The target is the OmpA-like domain of motility protein B from Bacillus subtilis.

Target sequence: SEGLLITIKDSIFFDSGKATIRKEDVPLAKEISNLLVINPPRNIIISGHTDNMPIKNSEFQSNWHLSVMRAVNFMGLLIENPKLDAKVFSAKGYGEYKPVASNKTAEGRSKNRRVEVLILPRG

Starting minibinder sequence: QKKKKNLSKAGQKLEELEEELEDMEEILEIYRKMYKLFYKHAGKKGKFEPDIGSIKRYLKRHAKVKQEVKEEAAKQ

The two are predicted to dock like this:
Amino acid sequence: SEGLLITIKDSIFFDSGKATIRKEDVPLAKEISNLLVINPPRNIIISGHTDNMPIKNSEFQSNWHLSVMRAVNFMGLLIENPKLDAKVFSAKGYGEYKPVASNKTAEGRSKNRRVEVLILPRG
Amino acid sequence: QKKKKNLSKAGQKLEELEEELEDMEEILEIYRKMYKLFYKHAGKKGKFEPDIGSIKRYLKRHAKVKQEVKEEAAKQ
Repeated sequence: SEGLLITIKDSIFFDSGKATIRKEDVPLAKEISNLLVINPPRNIIISGHTDNMPIKNSEFQSNWHLSVMRAVNFMGLLIENPKLDAKVFSAKGYGEYKPVASNKTAEGRSKNRRVEVLILPRG
Repeated sequence: QKKKKNLSKAGQKLEELEEELEDMEEILEIYRKMYKLFYKHAGKKGKFEPDIGSIKRYLKRHAKVKQEVKEEAAKQ
């Protein structure tokens, strides 16, 4: 479509298998939130993605669960900025099912493990 | 400032294209700032790799809209 997609590798914010943003990386997320202060606001979609390696642990039963929670947690941190309008944000997860590179190589899997920020056009 | 106008169909099309171009340029400025931010903070040995495919497609679309503005303006 007409929006611009900004890709953030999972390793920027998350430890393996975790959906919480590392404490030391919260300041970067706060800086990102300031760049998203746009007047009038634009619709912004946060999407979570994994590689195809199965995850099953006490917290997450599937790559779907992990991907959704990463998107939600990242969005949650962004909208703590009082200058942002929470109602223009949405979050979703795709699990492993929207790869951008081959899952057959470690490099491809690394590219697939990501959060995407889609900044939509006005109107 | 939004100006009042009594425009032909061609003039209305040009204005719509110019508005689209302006909108795309605003998004590109956000991208530029975000890229600088990631580059500055990804001193963790190159952990930031911009998504070249997405920005390349967006720049191609931006160039197309810019050319359409030029072509529509030439019809005046």

Every structure and binding outcome here is predicted by computation, and none has been measured.

## Step 1: L37H

Each change is made on the template, the best design so far. In the binder's first helix, L37 rests against target L28, E31, I32 and L35. Does L37H make binding tighter, looser or the same?

Prediction: Looser. Histidine hydrogen-bonds to target E31 and keeps L35, but loses L28 and I32. The polar bond probably cannot repay the lost hydrophobic contact, and the template stays.

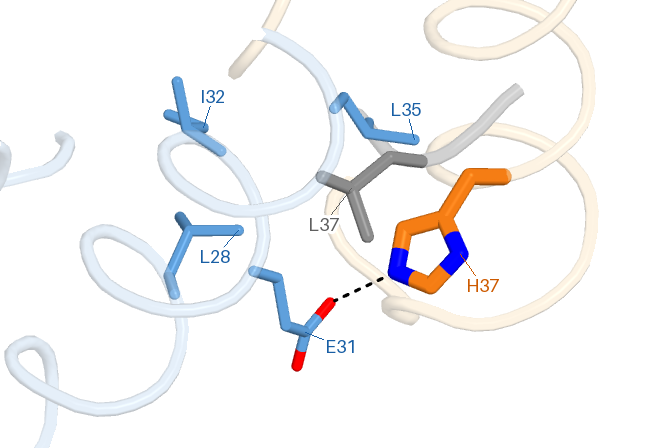
L37H, with the old side chain gray, the new one orange, and target L28, E31, I32 and L35 blue. Throughout, dashed lines are the polar contacts of just the one model drawn; the text follows the consensus of the predictions, so the two can differ.

## Step 2: D51N

Binder loop residue D51 only grazes target L5 and T7. Does the D51N variant bind more tightly than the template?

Prediction: No, binding is essentially unchanged. Asparagine hydrogen-bonds to target T7, while binder H41 loses its bond to target E31. These may cancel out, and the change is dropped.

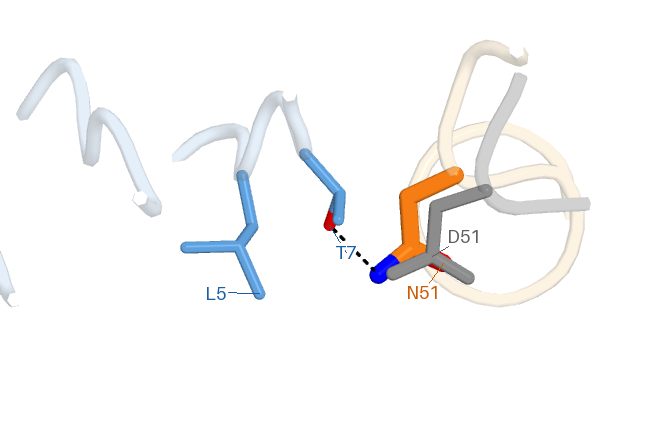
D51N beside target L5 and T7.

## Step 3: F38L

On the binder's first helix, F38 meets a hydrophobic patch of target I8, I12, L28 and I32. Is F38L enhancing, neutral or detrimental for affinity?

Prediction: Enhancing. Leucine retains only target I8, so the contacts do not explain the gain. Perhaps a smaller side chain fits with less strain. F38L enters the template.

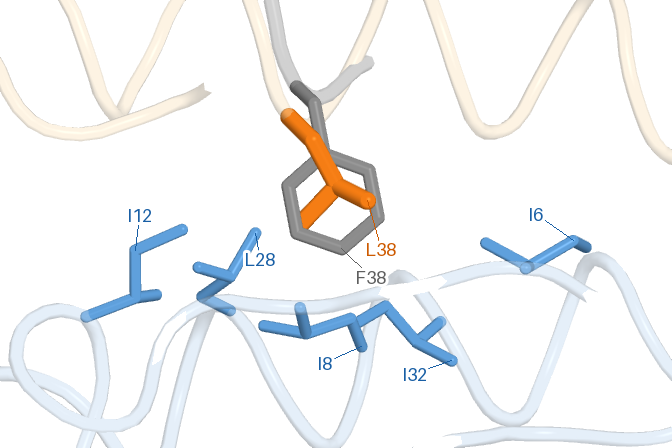
F38L among target I6, I8, I12, L28 and I32.

## Step 4: E49K

E49, in the binder's loop, forms salt bridges with target K9 and K111. Does the binder hold the target better with E49K?

Prediction: No, probably worse. Lysine still touches target K9, but the bridges vanish. A positive charge likely suits these target lysines poorly, and E49 stays.

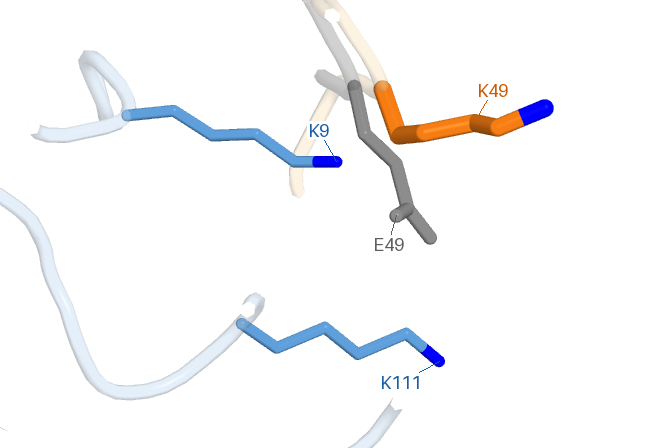
E49K near target K9 and K111.

## Step 5: L38W

Binder L38 now leans on target I8. Is it true that L38W would impair recognition of the target?

Prediction: True, recognition would be severely impaired. Tryptophan finds no stable contact with the target. Leucine outranks both phenylalanine and tryptophan here, suggesting that the patch has limited room. L38 remains.

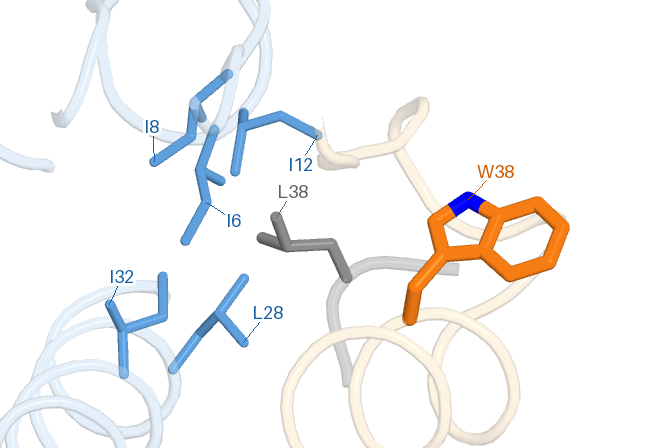
L38W with target I6, I8, I12, L28 and I32.

## Step 6: D23Y

D23, in the binder's first helix, forms salt bridges with target R42 and R122, touches P121 and hydrogen-bonds to the R122 backbone. What is the verdict on D23Y: tighter, looser or the same?

Prediction: Far looser. Tyrosine still touches these residues and hydrogen-bonds to target R42 and the L120 backbone. However, the salt bridges go, as does the one from binder E26 to target R42. Losing the negative charge is the likely cost, and D23 stays.

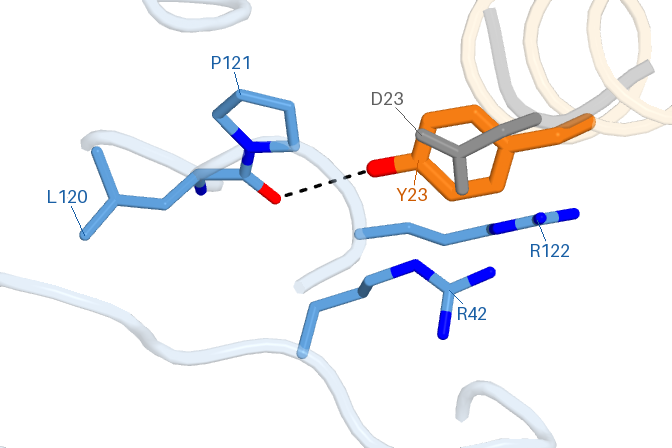
D23Y beside target R42, L120, P121 and R122.

## Step 7: L37H

With F38L in place, binder L37 still contacts target L28, E31, I32 and L35. Does the L37H variant bind more tightly than this template?

Prediction: No, binding is weaker. Histidine again bonds to target E31 and gives up L28 and I32. This reinforces the case for a hydrophobic side chain, and leucine is kept.

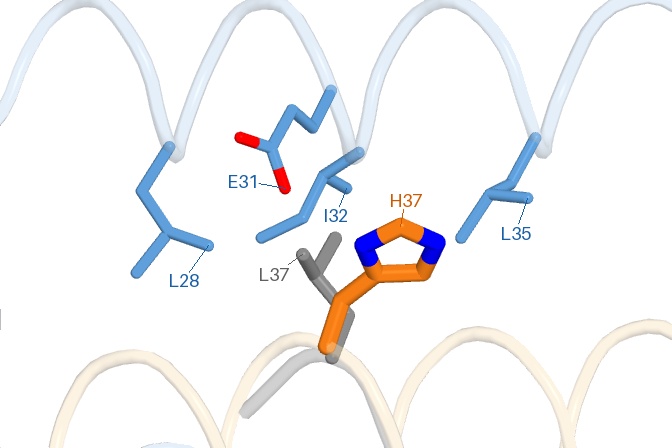
L37H against target L28, E31, I32 and L35.

## Step 8: I30V and D51N

I30, in the binder's first helix, touches target I38, while binder D51 skims target L5 and T7. Are I30V and D51N together enhancing, neutral or detrimental?

Prediction: Neutral. Valine reaches target I38 and I119, and asparagine meets target T7 and K9. Valine seems to preserve the hydrophobic role, though it is not tried alone. Neither change is kept.

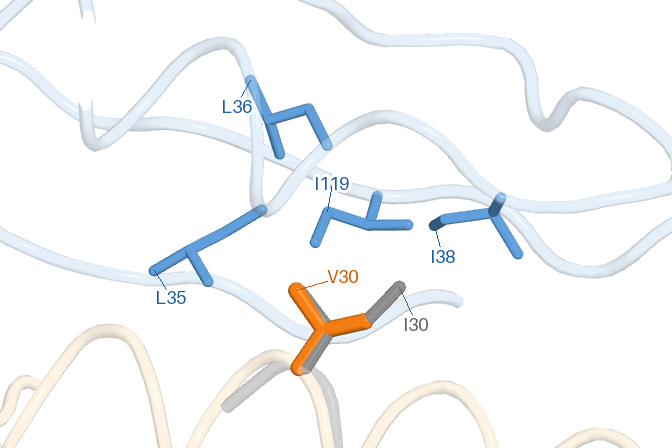
I30V among target L35, L36, I38 and I119.

## Step 9: E19D

E19, in the binder's first helix, has no lasting contact with the target. Does the design bind better with E19D?

Prediction: Yes, better. D19 makes a backbone hydrogen bond to target R122, although binder D23 loses its salt bridge to that arginine. The shorter side chain may help the end of the target chain settle against the helix. E19D joins the template.

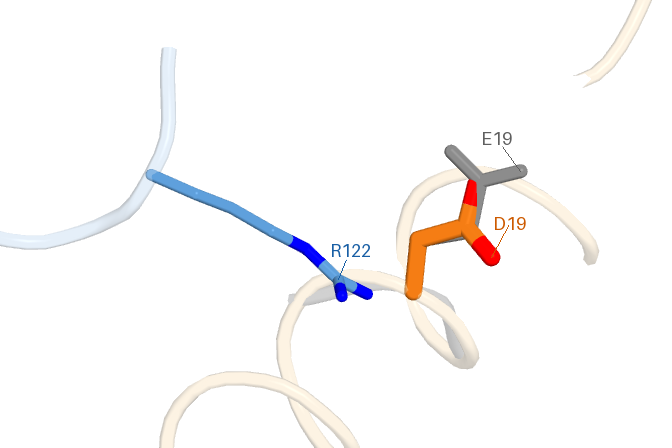
E19D next to target R122.

## Step 10: E26Y and L28V

In the binder's first helix, E26 forms salt bridges with target R42 and R122, and the binder's own L28 brushes target L4. Is it true that E26Y with L28V would impair recognition?

Prediction: True, recognition would suffer. Tyrosine shifts to target I38 and N39, bonding to the N39 backbone, and valine has no stable target contact. The lost bridges are the likelier cause, but the changes are not separated. Both are dropped.

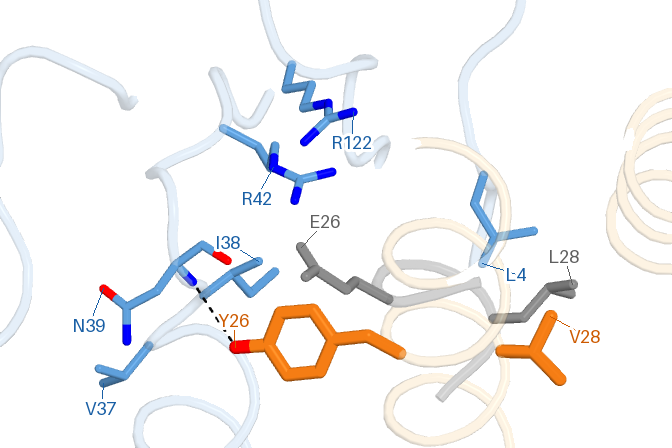
E26Y and L28V with target L4, I38, N39, R42 and R122.

## Step 11: D23W and Y31F

Binder D23 pairs with target R42 and touches P121 and R122. Farther along the helix, Y31 lies against target L4 and I6. Do D23W and Y31F leave binding tighter, looser or the same?

Prediction: Far looser. Tryptophan lies across target I38, N39, P40 and R42 with no salt bridge, and phenylalanine keeps only target L4. The echo of D23Y points to lost charge, though Y31F may contribute. The template stands.

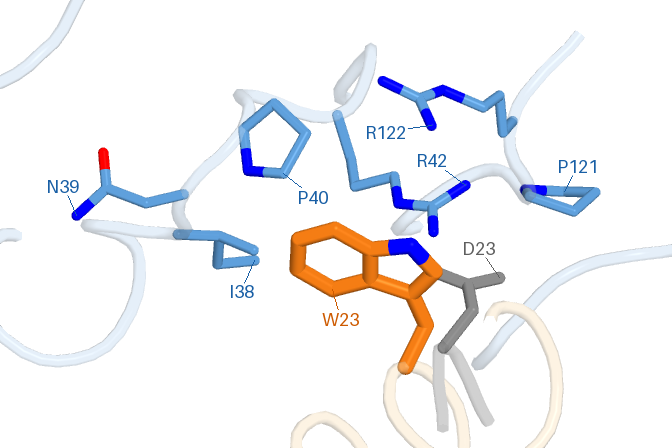
D23W near target I38, N39, P40, R42, P121 and R122.

## Step 12: D51N

The template now carries E19D, and its D51 still only grazes target L5 and T7. Does the D51N variant bind more tightly here?

Prediction: No, binding is weaker. Asparagine makes glancing contact with target L5, T7 and E116, and binder L37 loses target L35. The contacts do not clearly explain why a previously neutral change now hurts. D51 stays.

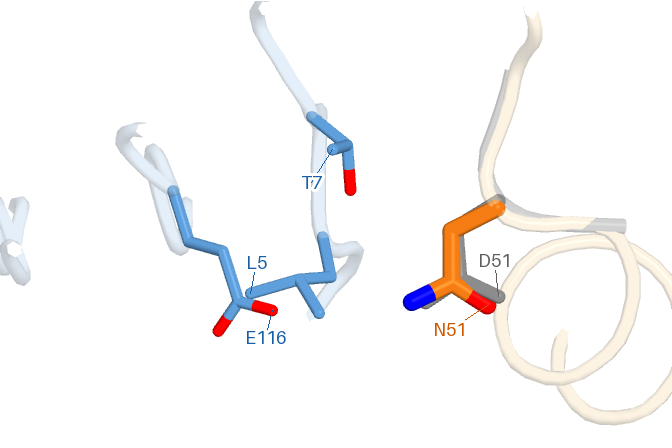
D51N with target L5, T7 and E116.

## Step 13: I27L and F48K

I27, in the binder's first helix, sits against target L4 and I119, while loop residue F48 brushes target T7. Is the effect of I27L with F48K enhancing, neutral or detrimental?

Prediction: Slightly enhancing. Leucine keeps target L4 and I119 and adds R42, while lysine makes no lasting target contact. A snugger fit at position 27 is plausible, but neither change can be credited alone. Both enter the template.

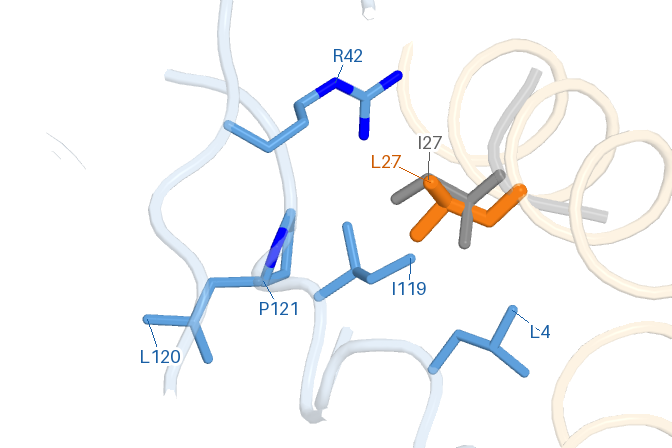
I27L among target L4, R42, I119, L120 and P121.

## Step 14: L27Q and I55W

Binder L27 touches target L4, R42 and I119, and the binder loop's I55 also meets target L4. Is binding better with L27Q and I55W?

Prediction: No, far worse. Glutamine still touches target L4 and hydrogen-bonds to the backbone of L4, I119 and L120, while tryptophan loses its hold on the target. Poorer hydrophobic packing from either change could be responsible, and neither is kept.

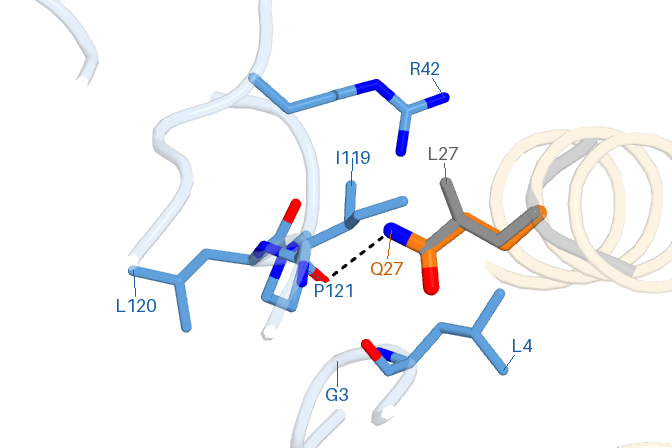
L27Q beside target G3, L4, R42, I119, L120 and P121.

## Step 15: Y58F

Y58, in the binder's second helix, covers target G3 and L4. Is it true that Y58F would impair recognition?

Prediction: Not true; recognition holds steady. Phenylalanine makes the same contacts, suggesting that the hydroxyl adds little. The template keeps Y58.

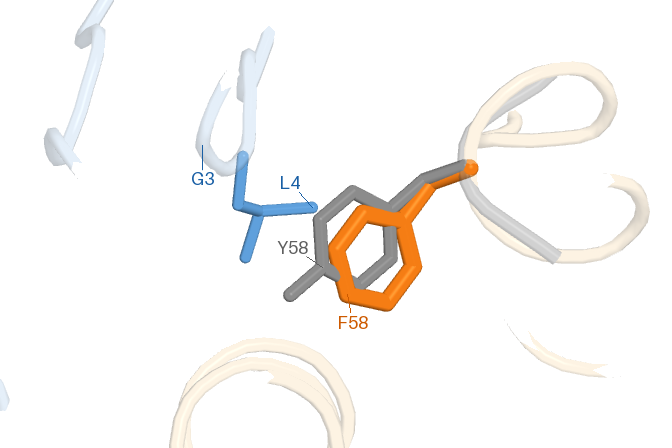
Y58F against target G3 and L4.

## Step 16: H41K and H62R

H41, in the binder's first helix, touches target I12 and L28, while H62 in its second helix has no stable target contact. With H41K and H62R, is binding tighter, looser or the same?

Prediction: Far looser. Lysine keeps target L28 and gains a salt bridge to E31 but loses I12, and arginine finds no target partner. Binder L38 also loses target L28. Disturbed packing may outweigh the new bridge, though neither change is tested alone. Both are dropped.

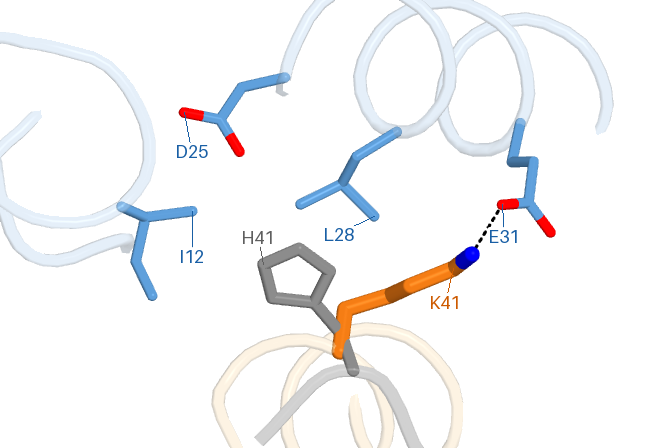
H41K near target I12, D25, L28 and E31.

## What the target wants

The best design comes from step 13 and carries E19D, I27L, F38L and F48K. It is predicted to bind far better than the start, with a confidently modelled interface.

Final sequence: QKKKKNLSKAGQKLEELEDELEDMEELLEIYRKMYKLLYKHAGKKGKKEPDIGSIKRYLKRHAKVKQEVKEEAAKQ

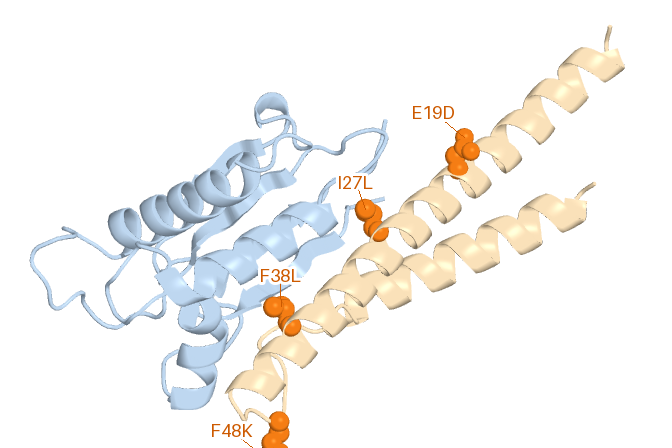
The final complex, with the target pale blue, the binder pale orange, and side chains that differ from the start as orange spheres.

The predictions favor a first helix with an acidic stretch followed by a hydrophobic face. Binder D23 and E26 supply negative charge to target R42 and R122, and aspartate is preferred to glutamate at position 19. Binder L27, I30, M34, L37 and L38 then cover the target's nonpolar surface, with H41 touching target I12 and L28. At position 38, leucine is favored over larger aromatics.

Beyond that helix, the models favor keeping binder D51 and probably the acidic E49. Binder I55 and Y58 cover target L4, and phenylalanine serves about as well at 58.

The predictions argue against aromatics in place of the acids at 23 and 26, tryptophan at 38 or 55, polar side chains at 27 or 37, and lysine at 41, although the evidence at 26, 27, 41 and 55 comes only from paired changes. Across these variants, they favor preserving matched charges and hydrophobic fit over trading them for new polar contacts.